# Fitting a helical minibinder to a Queuovirinae tail protein

The surface covered by this 69-residue minibinder is a patch of β-strands, bordered by loops, on a tail protein from an unclassified Queuovirinae phage. The target sequence may represent just one domain.

Target sequence: MLTTDEVNDIVNTTLVKCVPKGTPIVFKNIPYTPDANTPYLKMSLFLGETYAITIGPEGHEQTDGFVQVEIRTPLGSGTSFQNATLDKLRKAFKIGTDLSPVADHVIKIKSQQRSTGGQTTQSDYTRGAVEDNWDVNFFTAMIYIREPKQ

Starting binder: PSPAQIQEAFETAARALRNLIALAEEYDRSTDPDEREEIADNIEFTLFHFRFLLSFAGLTAEEIVEAIQ

Predicted complex (target, then binder):
Amino acid sequence: MLTTDEVNDIVNTTLVKCVPKGTPIVFKNIPYTPDANTPYLKMSLFLGETYAITIGPEGHEQTDGFVQVEIRTPLGSGTSFQNATLDKLRKAFKIGTDLSPVADHVIKIKSQQRSTGGQTTQSDYTRGAVEDNWDVNFFTAMIYIREPKQ
Amino acid sequence: PSPAQIQEAFETAARALRNLIALAEEYDRSTDPDEREEIADNIEFTLFHFRFLLSFAGLTAEEIVEAIQ
């Protein structure tokens, strides 16, 4: 059975291929102080409960989930990075794609949704007079993990 | 899920609900059948995503509605 950390690592490996070398990719629930001039990605993984999809002890079980990627660029830096990254994500997470390199285990893309736009959410109020703002686009894909019963 | 994952799911569900409202408004304004079909597909995906997050975090739709007002 793939652990949550193993699924995170597999998804992260896929994301690395979608951005230029050196682009930070961080997990949303981990503190991170971004460089104000450097685009980066935030990733979230939500896995539901595991359930049997076959009868008997030698069958398969499935876990459904969602991957959400925030594509964050400094305000005023244009749309080029956002658009290029969204295009690569749409290809890498194309419906039916299997992300898993592990034999007898699949992480398949069931569907994806294209975010229509970024909104500013990042502000640093430590001094009260300065706000750092980011353009944010969201990419979301529904996945399922199918593997032998444990 | 951990408390941090529950908080993340709550924030994501709130965004999904705001997106649903915006998509419904876009649908109402659209007159192009192909555009309306695409918006409807996005609504379906977003609704499923929203319900999934509620179940994941043990949240009710009412809690999210209140949070975005």

The target's strands presented the hydrophobic F46, L47, F66, F138 and M142, while nearby loops supplied K28, Q113, R114 and Y125. The binder met them with two helices, the second carrying a row of phenylalanines.

Every structure and binding effect here was computed, and none is an experimental result. Each round made substitutions in the incumbent, the best binder up to that point, and was judged against it.

## Round 1: A9M, F45I, F56Y

Binder A9, in helix 1, rested on target F46. In helix 2, F45 lay against target F66, S111, Q112, Q113 and T140, and F56 against target F46 and L47.

The variant came out far behind in the prediction, with no reliable placement on the target. Trading a broadly engaged ring for branched isoleucine may have been costly, but the three effects could not be separated.

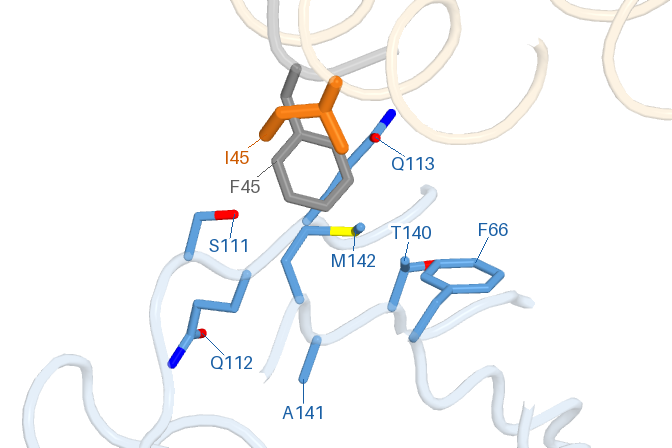
F45I near target F66, Q113 and T140, with the old side chain gray, the new one orange and target residues blue. These views use one predicted model apiece and draw its polar contacts as dashes; the discussion ignores those that don't recur across predictions.

## Round 2: F45M, F56K

The same helix 2 rings changed, F45 beside target F66 and Q113, and F56 beside target F46 and L47.

Binding was predicted to be much worse, and the complex was uncertain. Methionine lacks a flat face and lysine brings charge to a hydrophobic patch, so either could have contributed.

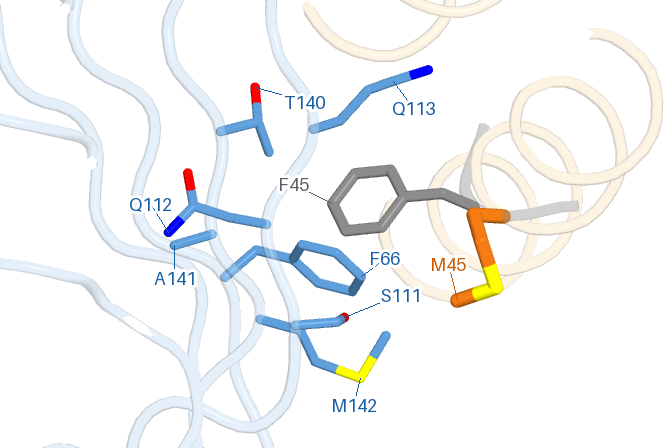
F45M, laid onto the earlier pose, near target F66, Q113 and T140.

## Round 3: L23M, N42S, F56H

Binder L23, in helix 1, had no consistent partner. N42, in helix 2, grazed target Q113, and F56 covered target F46 and L47.

These substitutions were predicted to be severely damaging. No dependable pose emerged, though smaller, more polar histidine may have been a poor cover for that hydrophobic pair.

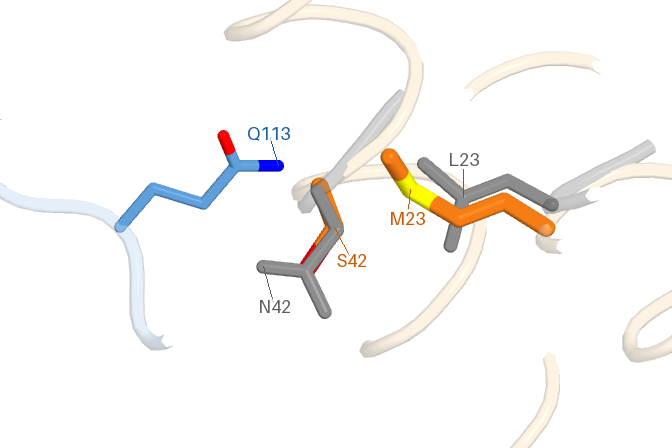
N42S and L23M, laid onto the earlier pose, with target Q113.

## Round 4: T46N, F48W

In helix 2, T46 hydrogen-bonded to target Q113 and F48 leaned on target M142.

The pair was predicted to bind far more weakly, without a trustworthy arrangement of the chains. Tryptophan may have been too bulky, or asparagine may have disturbed the hydrogen bond.

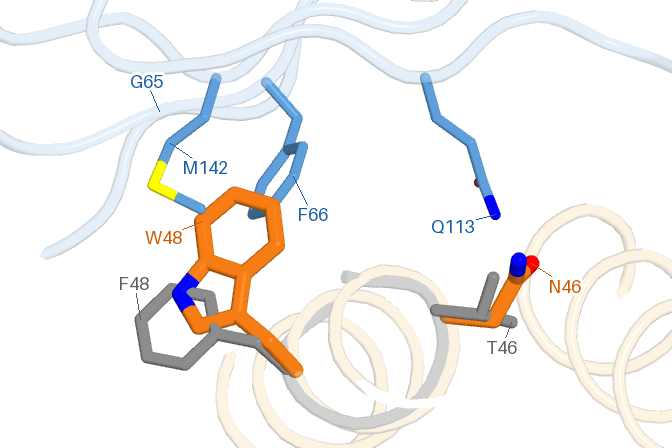
F48W and T46N, laid onto the earlier pose, near target F66, Q113 and M142.

## Round 5: E11S, N42E

Both binder positions were peripheral: E11, in helix 1, brushed target K28, and N42 brushed target Q113.

This design came out behind in the prediction. S11 still skimmed K28, while E42 lightly touched Q113 and R114 without forming a salt bridge. Losing an acid near the lysine might have mattered, but such faint contacts explain little.

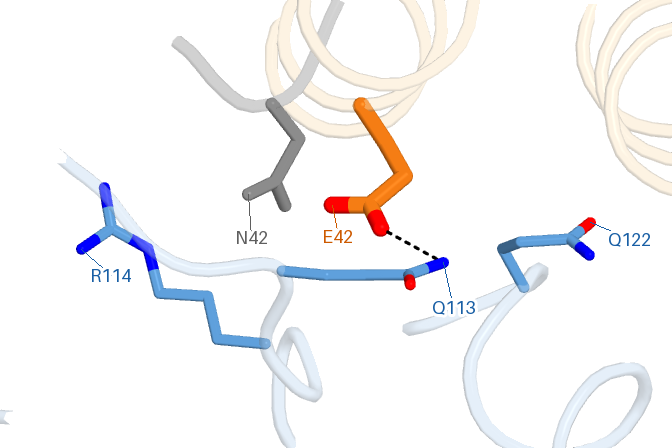
N42E beside target Q113, R114 and Q122.

## Round 6: E8V, F52N

Binder E8, in helix 1, touched target K28 and F46 and hydrogen-bonded to S44. F52, in helix 2, spanned target F46, G48, D64, G65 and F66.

Much weaker binding was predicted, and the binder found no convincing position. Target glycines leave room for a flat ring to lie against the sheet, a space that small, polar asparagine probably could not fill.

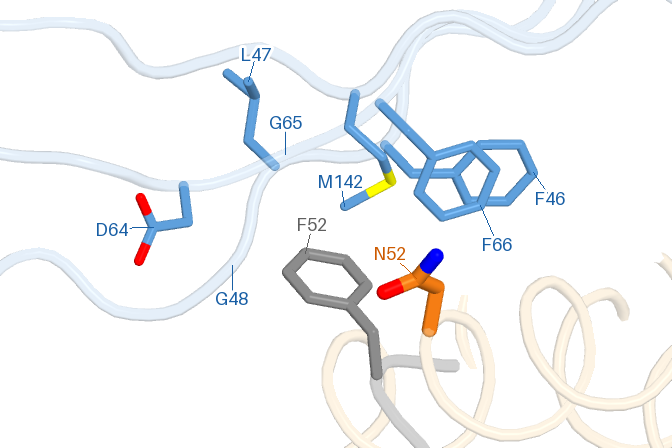
F52N among target F46, G48, G65 and F66.

## Round 7: R15V, F45W, T46I

Binder R15, in helix 1, lay on target F138. F45 sat between target F66 and the S111–Q113 stretch, and T46 hydrogen-bonded to Q113.

The trio fell far behind in the prediction and gave no credible complex. Isoleucine has no side-chain hydrogen-bonding group, and tryptophan may have overfilled the F45 site, but neither was tested alone.

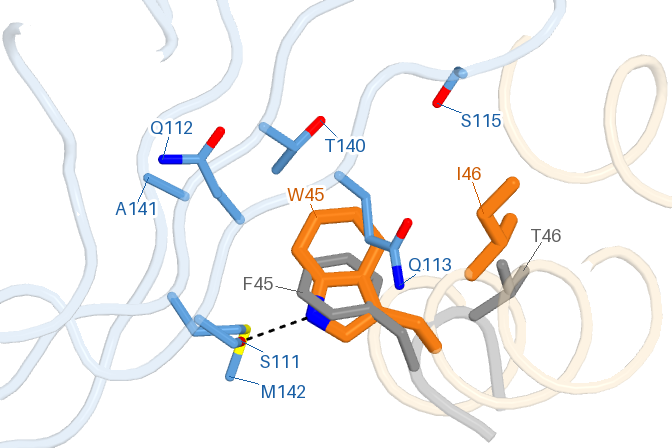
F45W and T46I near target Q112, Q113 and T140.

## Round 8: E8A, R15N, F56Y

Binder E8 contacted target K28, S44 and F46, R15 contacted target F138, and F56 contacted target F46 and L47.

The combination was predicted to bind more tightly and became the incumbent. A8 kept K28 and F46 but gave up the S44 hydrogen bond, while N15 and Y56 retained their predecessors' partners. Binder Q5 gained hydrogen bonds to target N29 and the L45 backbone. Shorter side chains may have let helix 1 settle closer, although no single substitution could be credited.

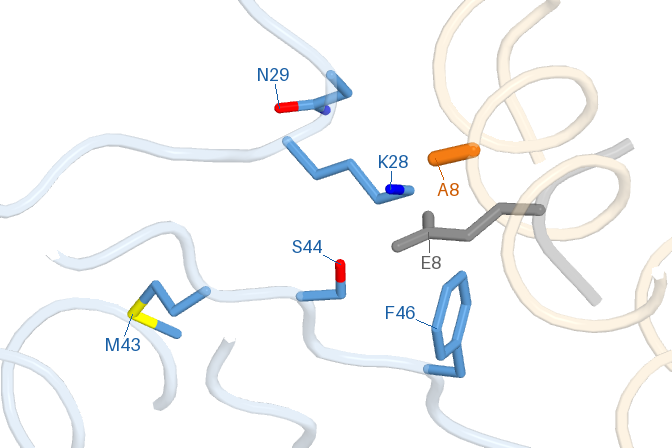
E8A near target K28, N29, S44 and F46.

## Round 9: T12V, H49L

Binder T12, in helix 1, touched target F46. H49, in helix 2, lay against target F66 and T140.

The pair was predicted to be advantageous and was carried forward. V12 reached K28 and Q68 as well as F46, whereas L49 kept only F66. Binder E38 also gained a salt bridge to target R114. Replacing polar groups with hydrocarbon beside the target's phenylalanines plausibly improved packing and reduced the cost of shedding water.

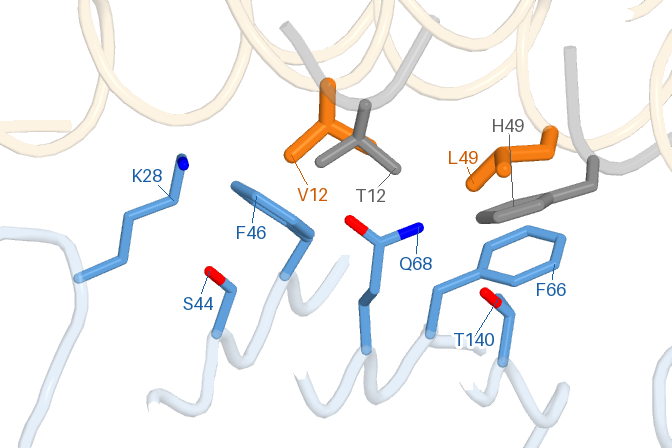
T12V and H49L near target K28, F46, F66 and Q68.

## Round 10: N19E, S30E, T46D

Binder N19, in helix 1, rested against target Y125 and hydrogen-bonded to its backbone. S30, in a loop, had no regular partner, and T46 hydrogen-bonded to target Q113.

The variant was predicted to bind much worse. E19 and D46 only grazed Q113, E30 stayed unengaged, and binder Q5 lost contact with target F46. Losing the hold on Y125 without a replacement may have loosened the interface.

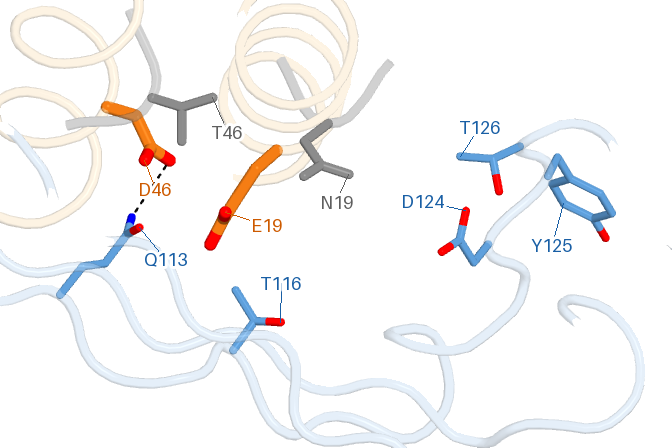
N19E and T46D near target Q113, D124 and Y125.

## Round 11: E26A, F52M

Binder E26, in helix 1, just reached target Y125, while F52 occupied the site between target F46 and F66.

The prediction put this pair far behind, with no well-defined pose. F52M was the likelier cause, since methionine preserves hydrophobicity but cannot reproduce a ring's shape.

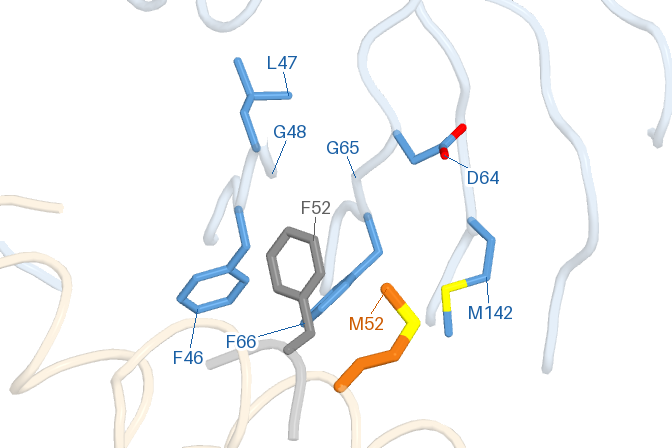
F52M among target F46, G48, G65 and F66.

## Round 12: A22G, Y56R

Binder A22, in helix 1, had slight contact with target D124, and Y56 lay over target F46 and L47.

Predicted binding was far weaker and the docking unreliable. Glycine tends to destabilize helices, and arginine, like lysine earlier, probably suited the hydrophobic patch poorly.

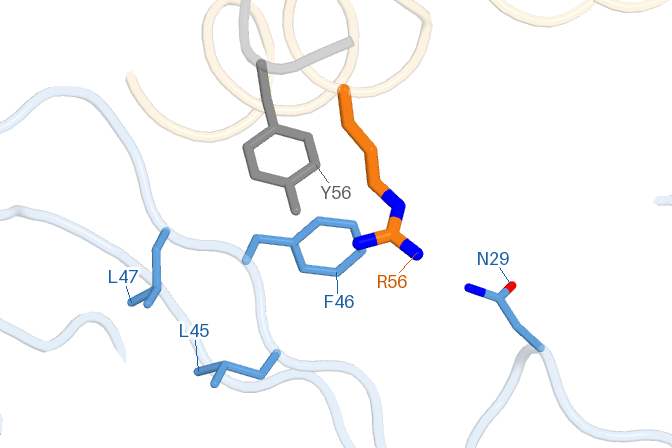
Y56R beside target L45, F46 and L47.

## Round 13: E11F, F45S, F52L

In the incumbent, E11 formed a salt bridge with target K28. F45 had its original partners plus target A141, and F52 sat across target G48 and G65.

The set was predicted to be highly damaging, leaving the binder's position unresolved. Removing both central rings and a charge pair probably took away too much support.

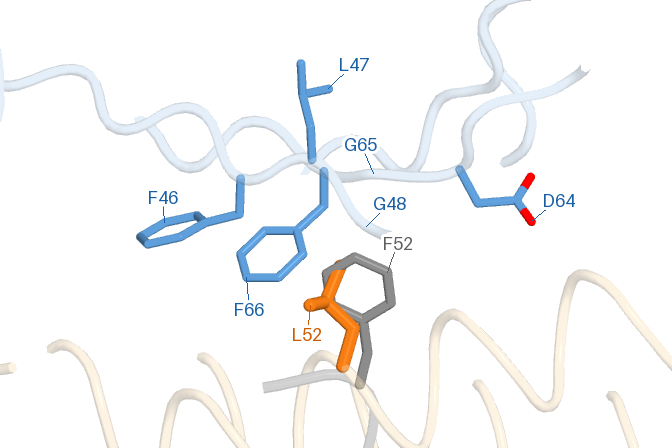
F52L among target F46, G48, G65 and F66.

## Round 14: N42K, T46D

Binder N42 now hydrogen-bonded to the backbone of target R114, and T46 to target Q113.

Both substitutions together were predicted to be tolerated, with no real change, so the incumbent stayed. K42 lay against Q113 with a backbone hydrogen bond, and D46 also bonded to Q113. These contacts may have offset the loss of binder E38's salt bridge to R114. T46D alone thus seems an unlikely explanation for round 10.

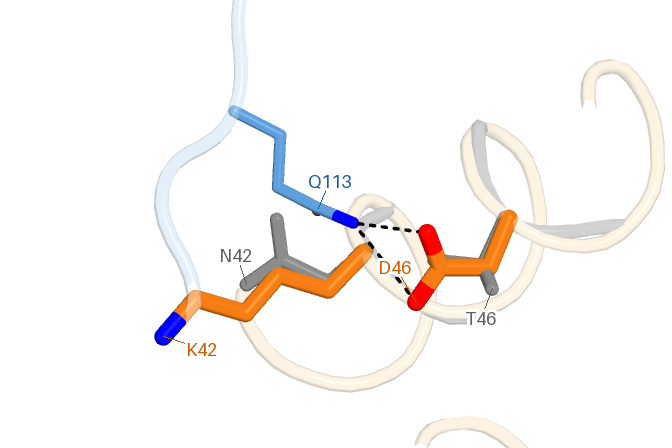
N42K and T46D beside target Q113, with the old binder laid onto the new pose.

## Round 15: L23Y, F45S

Binder L23 by now touched target Y125, while F45 filled the site bounded by target F66, Q113 and T140.

The variant was predicted to bind far more weakly and could not be placed with certainty. Serine probably left the F45 site largely empty, though L23Y may have added to the damage.

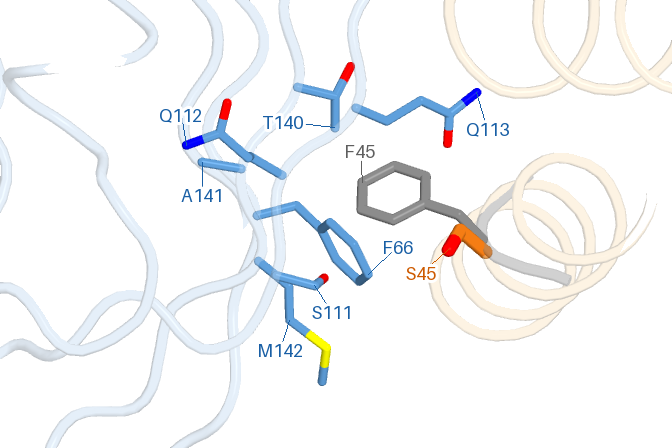
F45S near target F66, Q113, T140 and A141.

## Round 16: N19D, N42K

The binder's two asparagines hydrogen-bonded to target backbone, N19 at Y125 and N42 at R114.

This design came out about level in the prediction and was not kept. D19 switched partners, touching target G117 and hydrogen-bonding to S115 and the G118 backbone. K42 rested on Q113, and the bridge from binder E38 to R114 again disappeared. Position 19 could apparently accept an acid that found new hydrogen bonds.

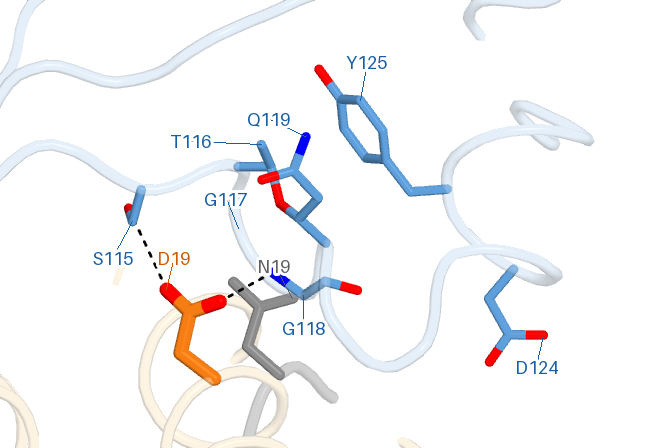
N19D near target S115, G117, G118 and Y125.

## Round 17: A8E, V12T, N19E

Two substitutions restored starting residues: A8 had been touching target K28, and V12 target K28, F46 and Q68. The third replaced N19 at target Y125.

Binding was predicted to be worse. E8 regained its S44 hydrogen bond, but T12 kept only F46, and E19 merely brushed target T116. Binder Q5 lost both hydrogen bonds and its contact with F46. This fits the idea that a small residue at position 8 lets Q5 engage, though N19E confounded the comparison.

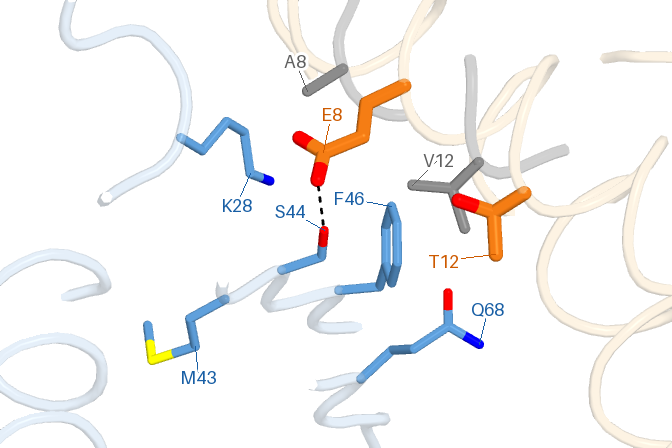
A8E and V12T near target K28, S44, F46 and Q68.

## Round 18: N19E, E26S, F52Y

Binder N19 held target Y125, E26 skimmed the same residue, and F52 lay between target F46 and F66.

The variant finished far behind in the prediction, with no believable pose. Tyrosine's hydroxyl may not have fitted the enclosed F52 site, but N19E had also appeared in two earlier setbacks.

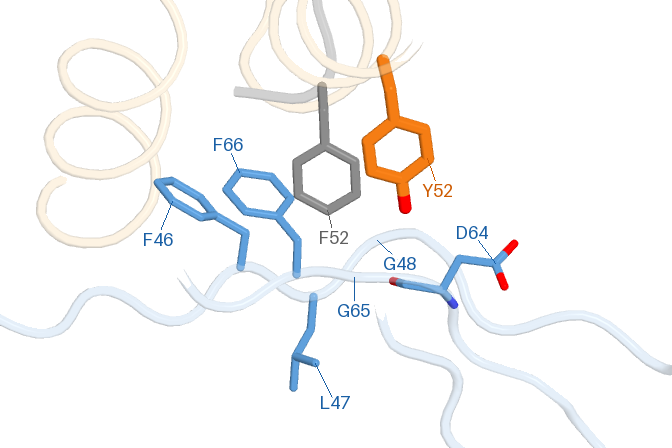
F52Y among target F46, D64, G65 and F66.

## Round 19: A9G, L23M, N42S

Binder A9 sat against target F46, L23 against target Y125, and N42 bonded to the target's R114 backbone.

Much poorer binding was predicted. G9 scarcely reached F46, M23 had no lasting partner, and S42 only grazed Q113. Binder Q5 also left F46. Several small losses probably added up, perhaps with a less stable helix 1.

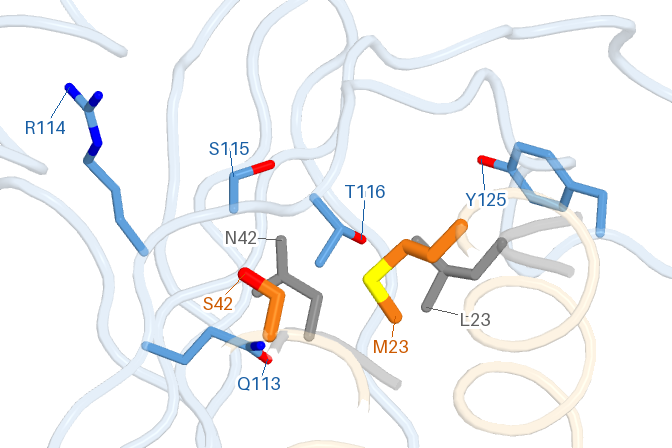
N42S and L23M near target Q113, R114 and Y125.

## The final design

The round 9 design was the overall best, carrying E8A, T12V, R15N, H49L and F56Y. It came out far ahead of the starting binder in the prediction, with a confidently modelled interface.

Final binder: PSPAQIQAAFEVAANALRNLIALAEEYDRSTDPDEREEIADNIEFTLFLFRFLLSYAGLTAEEIVEAIQ

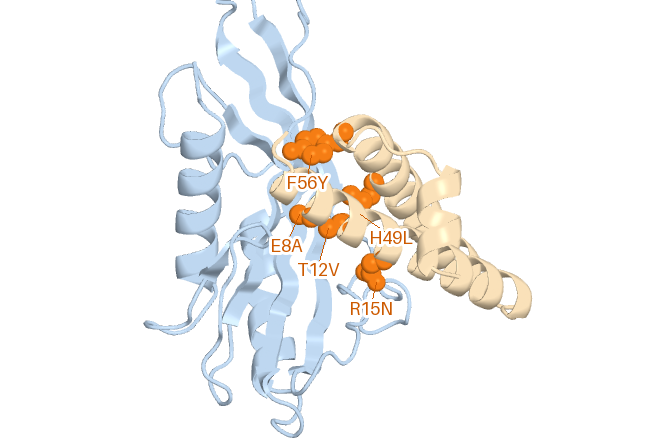
The final complex, with the target pale blue, the binder pale orange and side chains that differ from the start as orange spheres.

## What this target wants from a binder

The predictions favor a hydrophobic core over target F46 and F66, built around phenylalanines at binder positions 45 and 52. Every variant replacing either fell far behind, although always alongside other substitutions. Supporting them were F48 on target M142, L49 on F66, and L53 and Y56 on F46. Position 56 accommodated phenylalanine or tyrosine, whereas variants with lysine, arginine or histidine fared badly.

On helix 1, the predictions favor compact side chains: alanine at 8 and 9, valine at 12 and asparagine at 15, with Q5 hydrogen-bonding to target N29 and L45.

At the rim, they favor polar partners within reach of the target's loops: E11 for K28, N19 for the Y125 backbone, E38 and D41 for R114, and N42 and T46 for R114 and Q113. Aspartate at 19 or 46 was tolerated alongside lysine at 42. The changes to avoid, on these predictions, are glutamate at 19, glycine within helix 1 and any reshaping of the two central rings.